Side-chain replacements in a minibinder against a Streptomyces polyketide cyclase family protein

A methionine in a loop near the N-terminus of the target lies at the heart of this binding site, where a strand and a helix of the binder converge. The target is a polyketide cyclase/dehydrase/lipid transport protein from Streptomyces, possibly a single domain of it, and the binder has 73 residues. All structures and binding effects described here are computed, not measured.

Target sequence: MGTSRTPGAGESAADAHTYRMPMPRLTLTRDVSHGPLDGAWWPRCDALELELPSLVAALEPDLDAEVRVTVDPAEWPGAPHAVMAPGRAITVEPAGPGGEAHVITLDCDTVGRWVLLVVPPEESAGTAARLLAAVDDPENRLTAARMLALARTARLGGMAGERE

Starting binder sequence: MKTLQFILNDYLVRISQSDDNPDRFLLEYFDEDGGVNSQPVSKSVYEKFKQILKDAEYDPDADVKGYDEPYNQ

Modelled complex:
Amino acid sequence: MGTSRTPGAGESAADAHTYRMPMPRLTLTRDVSHGPLDGAWWPRCDALELELPSLVAALEPDLDAEVRVTVDPAEWPGAPHAVMAPGRAITVEPAGPGGEAHVITLDCDTVGRWVLLVVPPEESAGTAARLLAAVDDPENRLTAARMLALARTARLGGMAGERE
Amino acid sequence: MKTLQFILNDYLVRISQSDDNPDRFLLEYFDEDGGVNSQPVSKSVYEKFKQILKDAEYDPDADVKGYDEPYNQ
Repeated sequence: MGTSRTPGAGESAADAHTYRMPMPRLTLTRDVSHGPLDGAWWPRCDALELELPSLVAALEPDLDAEVRVTVDPAEWPGAPHAVMAPGRAITVEPAGPGGEAHVITLDCDTVGRWVLLVVPPEESAGTAARLLAAVDDPENRLTAARMLALARTARLGGMAGERE
Repeated sequence: MKTLQFILNDYLVRISQSDDNPDRFLLEYFDEDGGVNSQPVSKSVYEKFKQILKDAEYDPDADVKGYDEPYNQ
């Protein structure tokens, strides 16, 4: 099951080139950390239709397994109730009013539950790198909101040459 | 009509603009048996797919090698 090909349909005249979707920017630490987060994820945009198929493929490769995803609706405008992916449909639910900001929760039948810090797509590469690295610390006990606040403050307070 | 094709985890994916409504697009996933899983998406989502794929193709080896050559090649 390696190589895809265009199934029978002719190419449109507008764009004949075939691209490859980049890998998700992701740190997974569920088996290492004892804090509330199982990893961190830095999506490239705020569209779940684009972002979920590759994220879910990285977390739950068994296509027969069900995946249910809970998102912060403020971070994902226009989020659909389901996202189609190769060989599966991913159920999407909004977090309730008391839901934790800045996380995405994935309930995967085979591999269990993942709670991931969502690094905003517009975040600077430096801050995003610090967050992806910090979640992998086995002593990390911080919440998503606290990690974001600390990473942003350290960038502003610690970076020589960062000026307005 | 606007159409994008790309590979995701060895699956072919197509996003095509509707003939009847230029703001409507259809996202299609083609499995190995020729089955199709599809979802309507907005023009905004199509534009985001296009930009991400374009940015990724600029220098696909840069993320792997960590190479950064300034503009004076």

In the starting complex, the binder's first strand forms backbone hydrogen bonds with target Tyr19 and Met21. Its helix lies against that methionine and target Arg44 to Leu50, while its third and fourth strands meet target Ala82 to Arg88. Each round is compared with the parent sequence, meaning the best design up to that point.

Round 1 tests F6Y + D10N + A56G. Binder Phe6 packs against target Tyr19 and Met21, Asp10 grazes target Arg20, and Ala56 in the helix rests on target Pro22. Per the model, the combination probably impairs recognition of the target, and it is set aside. Tyr6 keeps the old packing, but Asn10 and Gly56 make no lasting contact. Removing a charge near an arginine or placing glycine in a helix could each be costly, although the effects cannot be separated.

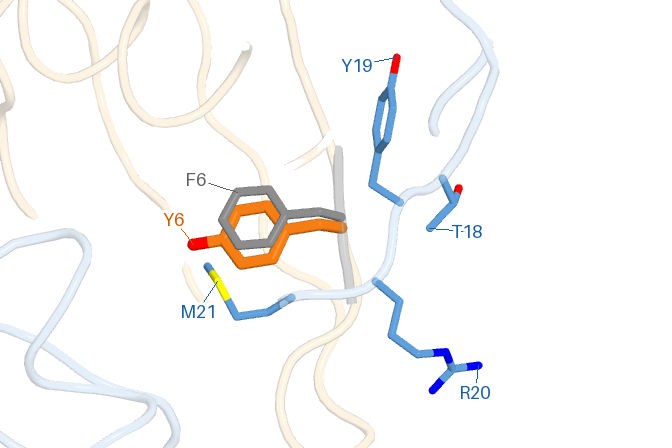
F6Y beside target Thr18, Tyr19, Arg20 and Met21, with the old side chain gray, the new one orange and target residues blue. Only one of the repeated predictions is pictured each time, with dashes for its possible hydrogen bonds; the text follows the consensus of the predictions, so the two can differ.

Round 2 tests K48R in the binder helix, where Lys48 packs against target Cys45 and forms a salt bridge with Asp46. As a result of K48R, predicted affinity falls, and lysine stays. Arg48 retains both interactions and reaches target Ala47, while binder Asp10 gains a salt bridge to target Arg20. These contacts do not explain the decline, though the bulkier guanidinium group may fit less comfortably in the shifted pose.

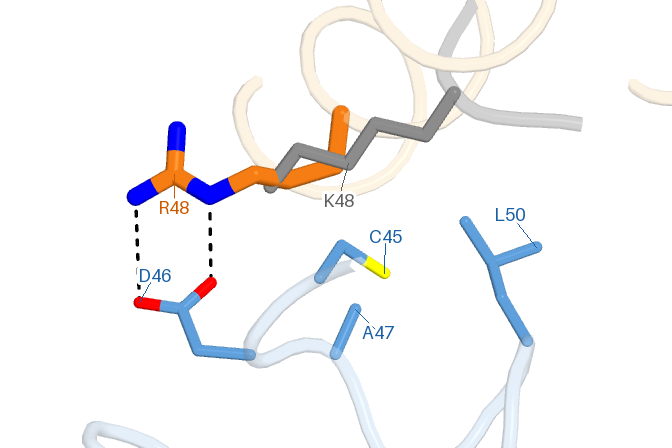
K48R with target Cys45, Asp46, Ala47 and Leu50.

Round 3 tests F30E + Q39F + K48L. Binder Phe30 has no stable target contact, and Lys48 pairs with target Asp46. Gln39, on the fourth strand, hydrogen-bonds to the backbone of target Ala82 and Met84 and packs against Val83 and Met84. The variant is flagged as probably far looser than the parent sequence and is dropped. No reliable complex is predicted. Phenylalanine and leucine cannot supply the polar interactions they replace, which is a plausible cause, but Glu30 could also disturb the binder's sheet.

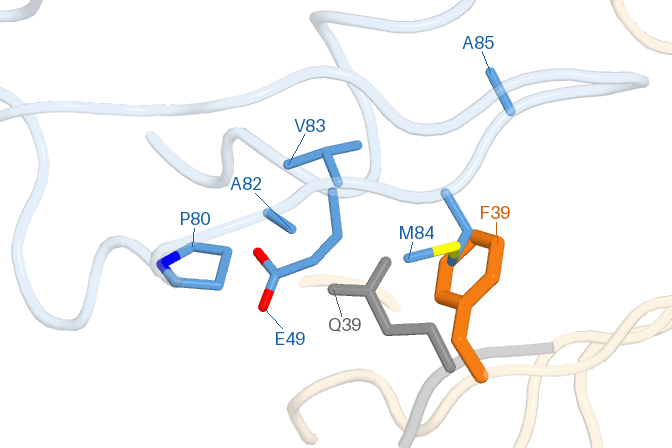
Q39F, with the variant laid onto the earlier design's pose, near target Glu49, Ala82, Val83 and Met84.

Round 4 tests K2W + K48M + L53V. Binder Lys2 sits in a loop without persistent contact, Lys48 bridges to target Asp46, and Leu53 in the helix covers target Tyr19 and Met21. Against the target, this set makes for a much worse predicted binder and is discarded. The model finds no dependable placement. Methionine lacks the charge of lysine, and valine is shorter and less suited to a helix than leucine, so either may contribute.

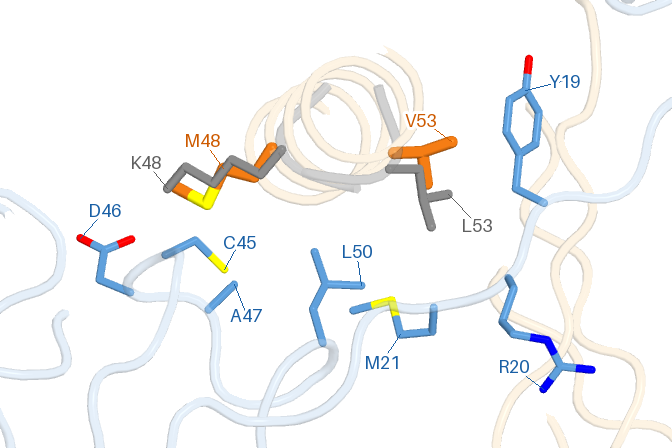
K48M + L53V with target Tyr19, Met21, Cys45 and Asp46.

Round 5 tests Y11F on the binder's second strand, where Tyr11 packs against target Pro86. Per the model, Y11F probably weakens recognition, so tyrosine remains. Phe11 still meets the proline. As the pose shifts, binder Asn37 loses its packing on target Met84, while binder Asp10, Leu27 and Val45 gain contacts. The hydroxyl appears to matter, but no specific target partner accounts for this.

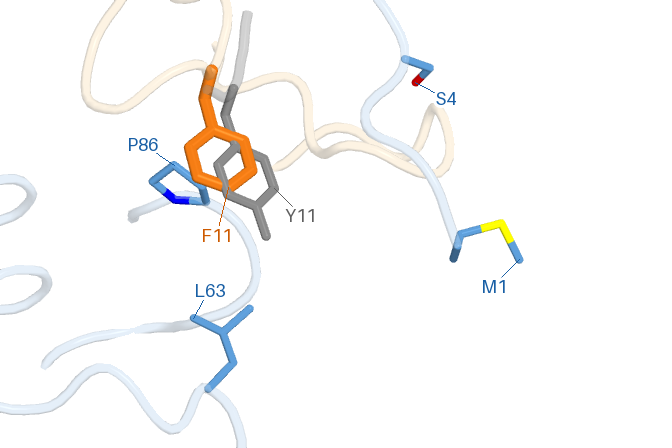
Y11F with target Met1, Ser4, Leu63 and Pro86.

Round 6 tests N37Q + G66E + Y67L. Binder Asn37, on the fourth strand, packs against target Met84 and hydrogen-bonds to the backbone of Ala85 and Arg88. Gly66 and Tyr67 lie in a binder loop without steady contact. As a result of these replacements, predicted affinity is gained, and all three enter the parent sequence. Gln37 packs against target Met84 and Pro86 and bonds to the backbone of Ala85 and Gly87, while Glu66 and Leu67 remain unengaged. Binder Asp10 now pairs with target Arg20, and binder Ala56 meets target Tyr19. The longer amide may reach the target loop more easily, although its contribution is not isolated.

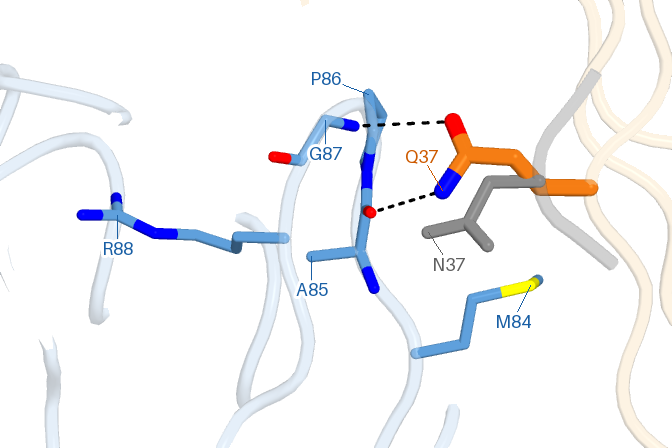
N37Q with target Met84, Ala85, Pro86, Gly87 and Arg88.

Round 7 tests V64T at a binder loop position with no regular target contact. V64T is flagged as probably indistinguishable from the parent sequence and is not adopted. Thr64 is likewise unengaged, consistent with little effect from a similarly shaped side chain outside the interface.

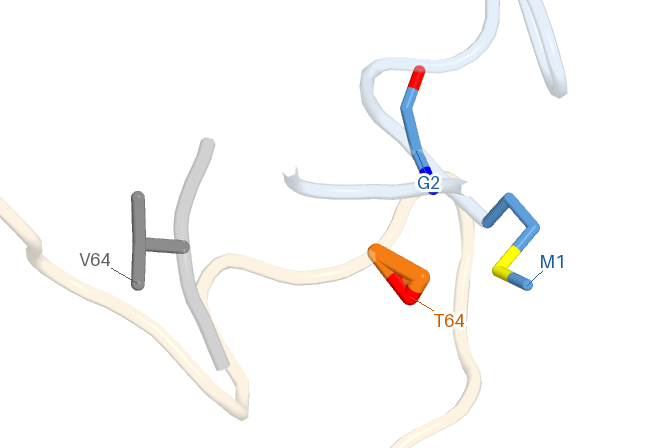
V64T, with the old binder laid onto the new pose, near target Met1 and Gly2.

Round 8 tests Q39K. Binder Gln39 packs against target Met84 and hydrogen-bonds to the backbone of Ala82 and Met84. Against the target, Q39K makes for a poorer predicted binder, and glutamine is retained. Lys39 keeps the packing and the Ala82 bond but loses the bond to Met84. The binder's first strand gains some contacts, while the salt bridge to target Arg20 disappears. An amide can both donate and accept hydrogen bonds, whereas lysine only donates, which probably suits this exposed backbone less well.

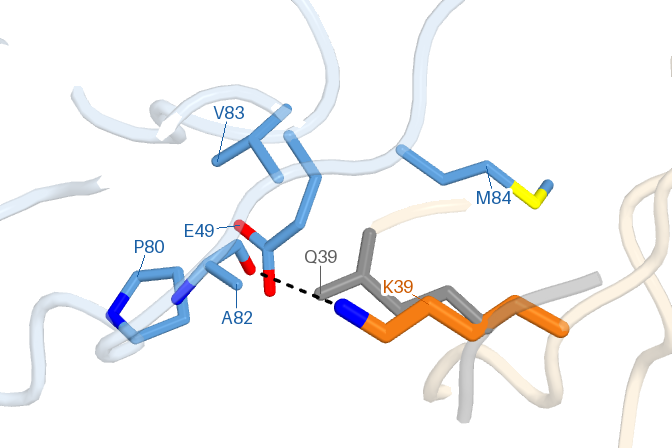
Q39K with target Glu49, Pro80, Ala82, Val83 and Met84.

Round 9 tests F30Y on the binder's third strand, where Phe30 makes no sustained contact. Per the model, F30Y probably leaves recognition intact, and the parent sequence stands. Tyr30 also finds no partner, so its hydroxyl seems to add little. New packing of binder Tyr58 against target Thr18 and Tyr19 brings no evident benefit.

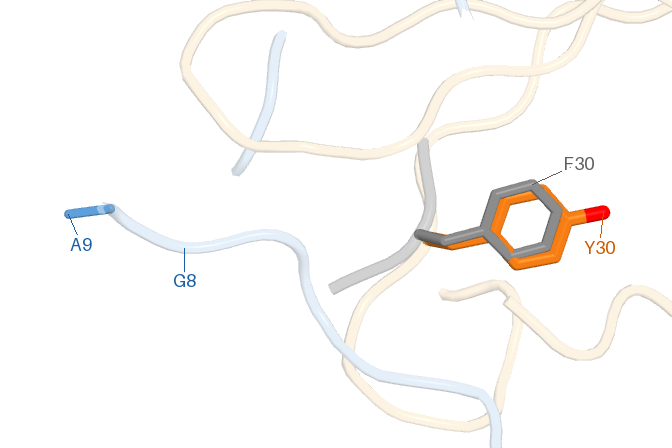
F30Y near target Gly8 and Ala9.

Round 10 tests F49Q in the binder helix, where Phe49 now packs against target Leu50. As a result of F49Q, computed affinity rises, and Gln49 is carried forward. It keeps the Leu50 contact, and binder Ile52 gains packing on target Met21. Binder Phe6 and Tyr29 lose contact with target Tyr19 and Met84, respectively. A slimmer, more flexible side chain may let the helix settle better around the target's Met21.

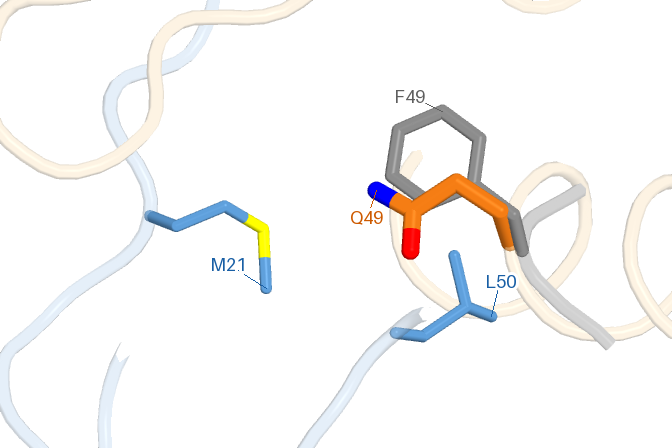
F49Q with target Met21 and Leu50.

Round 11 tests I7E on the binder's first strand. Ile7 packs against target Thr18 and Arg20, and its backbone bonds to Tyr19 and Met21. I7E is flagged as probably binding about as tightly as the parent sequence, which keeps isoleucine. Glu7 preserves these contacts and forms a salt bridge with target Arg20, but binder Asp10 loses its own. One acidic partner appears simply to substitute for another.

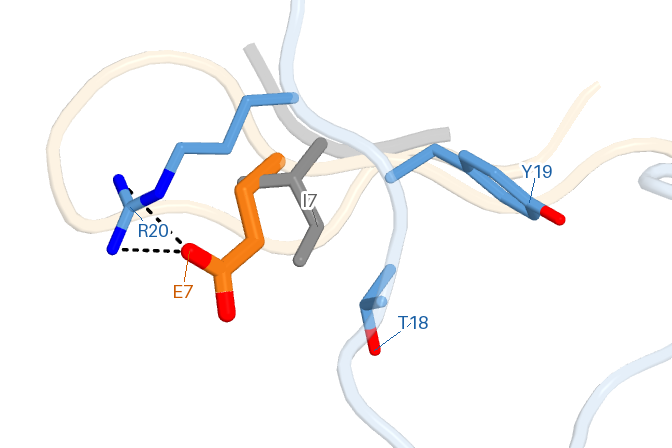
I7E with target Thr18, Tyr19 and Arg20.

Round 12 tests E66Y in a binder loop, where Glu66 has no consistent partner. Against the target, E66Y makes for an essentially unchanged binder in the prediction and is not kept. Tyr66 reaches target Trp42, but this peripheral packing may be too exposed, or the loop too mobile, to help.

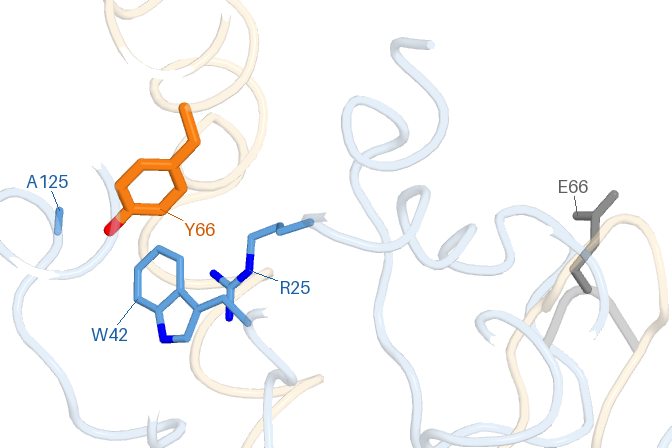
E66Y, with the old binder laid onto the new pose, near target Arg25, Trp42 and Ala125.

Round 13 tests A62E in the same loop, where Ala62 does not engage the target. Per the model, A62E probably has little effect on recognition, and alanine stays. Glu62 finds no partner either, which likely explains the result. Binder Tyr29 merely trades packing on target Ala85 for Met84.

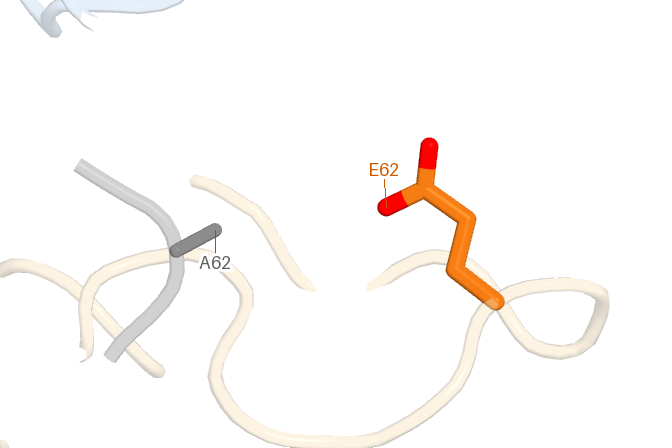
A62E, with the old binder laid onto the new pose and no target residue close enough to be drawn.

Round 14 tests Y11F + L12N + V45W. Binder Tyr11 rests on target Pro86, neighboring Leu12 brushes target Thr18, and Val45 in the helix packs against target Leu50. As a result of these replacements, much predicted affinity is lost, and none is retained. No trustworthy pose emerges. Y11F is already unfavorable alone in an earlier parent sequence. In addition, asparagine may destabilize the strand and tryptophan may crowd the helix interface.

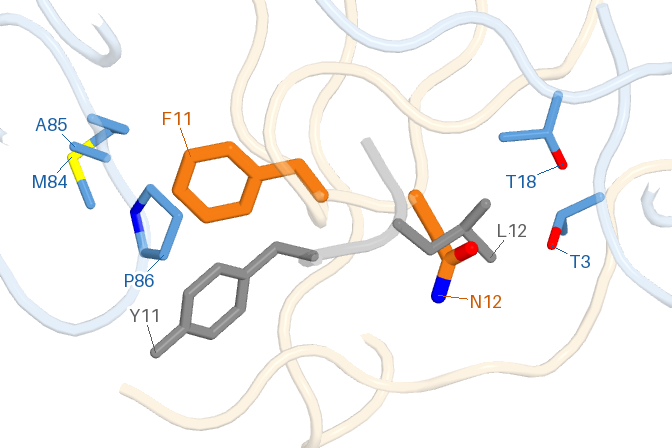
Y11F + L12N with target Thr18, Met84, Ala85 and Pro86.

Round 15 tests Q5N + Q39R + A56M. Binder Gln5 lightly touches target Thr18, Gln39 bonds to the backbone of target Ala82 and Met84, and Ala56 packs against target Tyr19. The set is flagged as probably much looser than the parent sequence and is rejected. The binder docks differently, with Asn5 grazing target His17 and Met56 still on Tyr19. Arg39 leaves its former partners for a salt bridge with target Glu49 and bonds to the backbone of Pro77 and Gly78. Loss of the glutamine anchor would fit round 8, but the other replacements may share responsibility.

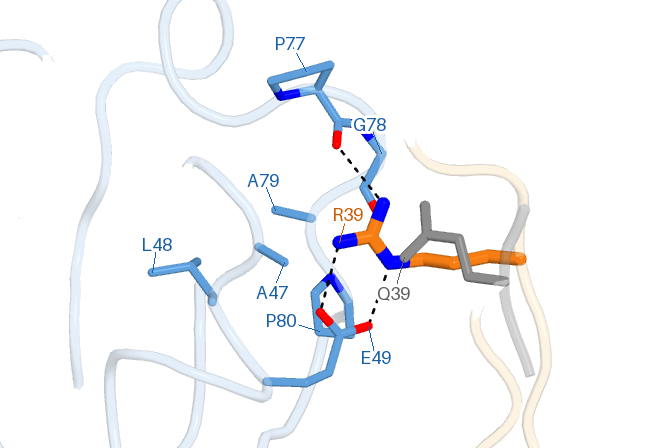
Q39R, with the old binder laid onto the new pose, near target Glu49, Pro77 and Gly78.

Round 16 tests F6Y alone, with binder Phe6 now packing against target Met21. Against the target, F6Y makes for a better predicted binder and joins the parent sequence. Tyr6 keeps that packing, and binder Tyr29 loses contact with target Ala85, so the contacts do not explain the gain. The decline in round 1 may therefore reflect the accompanying replacements or the different parent sequence.

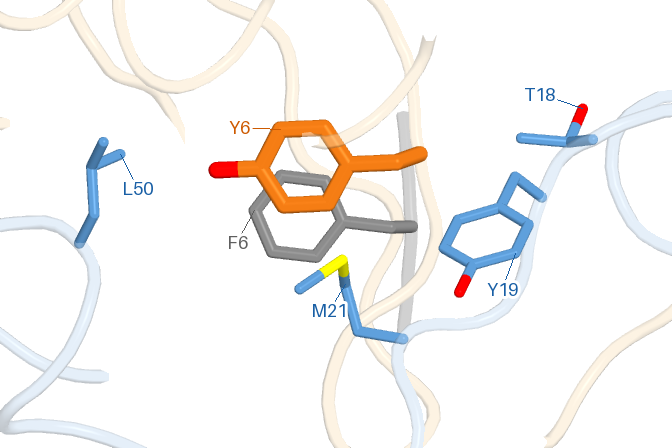
F6Y with target Thr18, Tyr19, Met21 and Leu50.

Round 17 tests Y6R + A62L + E66K. Binder Tyr6 packs against target Met21, while Ala62 and Glu66 have no steady partners. Per the model, the combination probably impairs recognition and is not carried forward. The binder adopts a different pose in which Arg6 and Lys66 lack stable contacts and Leu62 only skims target Arg25. Loss of the aromatic ring beside the methionine is a likely cause, though it is not tested alone.

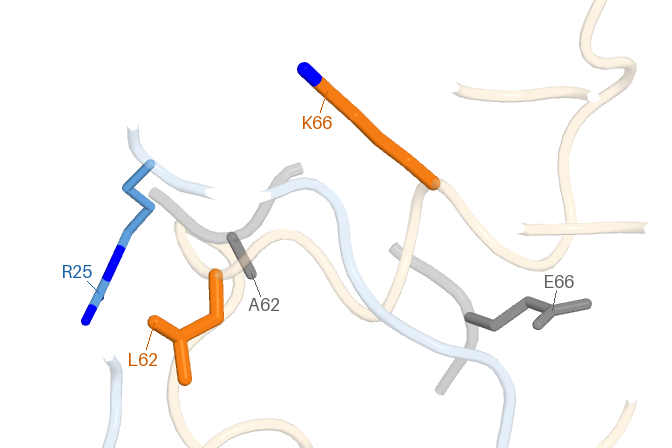
A62L + E66K, with the old binder laid onto the new pose, near target Arg25.

The best design overall comes from round 16 and carries F6Y + N37Q + F49Q + G66E + Y67L. It is predicted to bind far better than the starting design, with a confidently modelled interface.

Final binder sequence: MKTLQYILNDYLVRISQSDDNPDRFLLEYFDEDGGVQSQPVSKSVYEKQKQILKDAEYDPDADVKELDEPYNQ

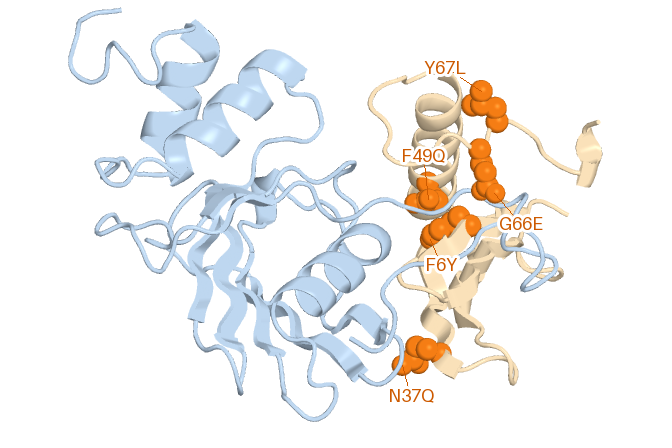
The final complex, with the target pale blue, the binder pale orange and side chains that differ from the start as orange spheres.

The predictions favor a binder that surrounds target Met21 with tyrosine at position 6 and the aliphatic side chains of Leu8 and Ile52. Position 7 pairs with the target through its backbone and accepts isoleucine or glutamate, and one acidic neighbor for target Arg20 seems sufficient. Along the binder helix, the favored pattern is Lys48 against target Asp46, Val45 and Gln49 against target Leu50, and Leu53 and Ala56 against target Tyr19. The exposed backbone from target Ala82 to Arg88 appears to suit neutral amides, namely binder Gln39 and, less certainly, Gln37, with binder Tyr11 and Tyr29 covering target Pro86.

The predictions argue against lysine at binder position 39, arginine at 48 and phenylalanine at 11. Combinations that remove the amide at 39, the charge at 48 or the ring at 6, or that put tryptophan at 45, also fare poorly, although individual effects are unresolved. Single replacements at binder positions 30, 62, 64 and 66 make little predicted difference.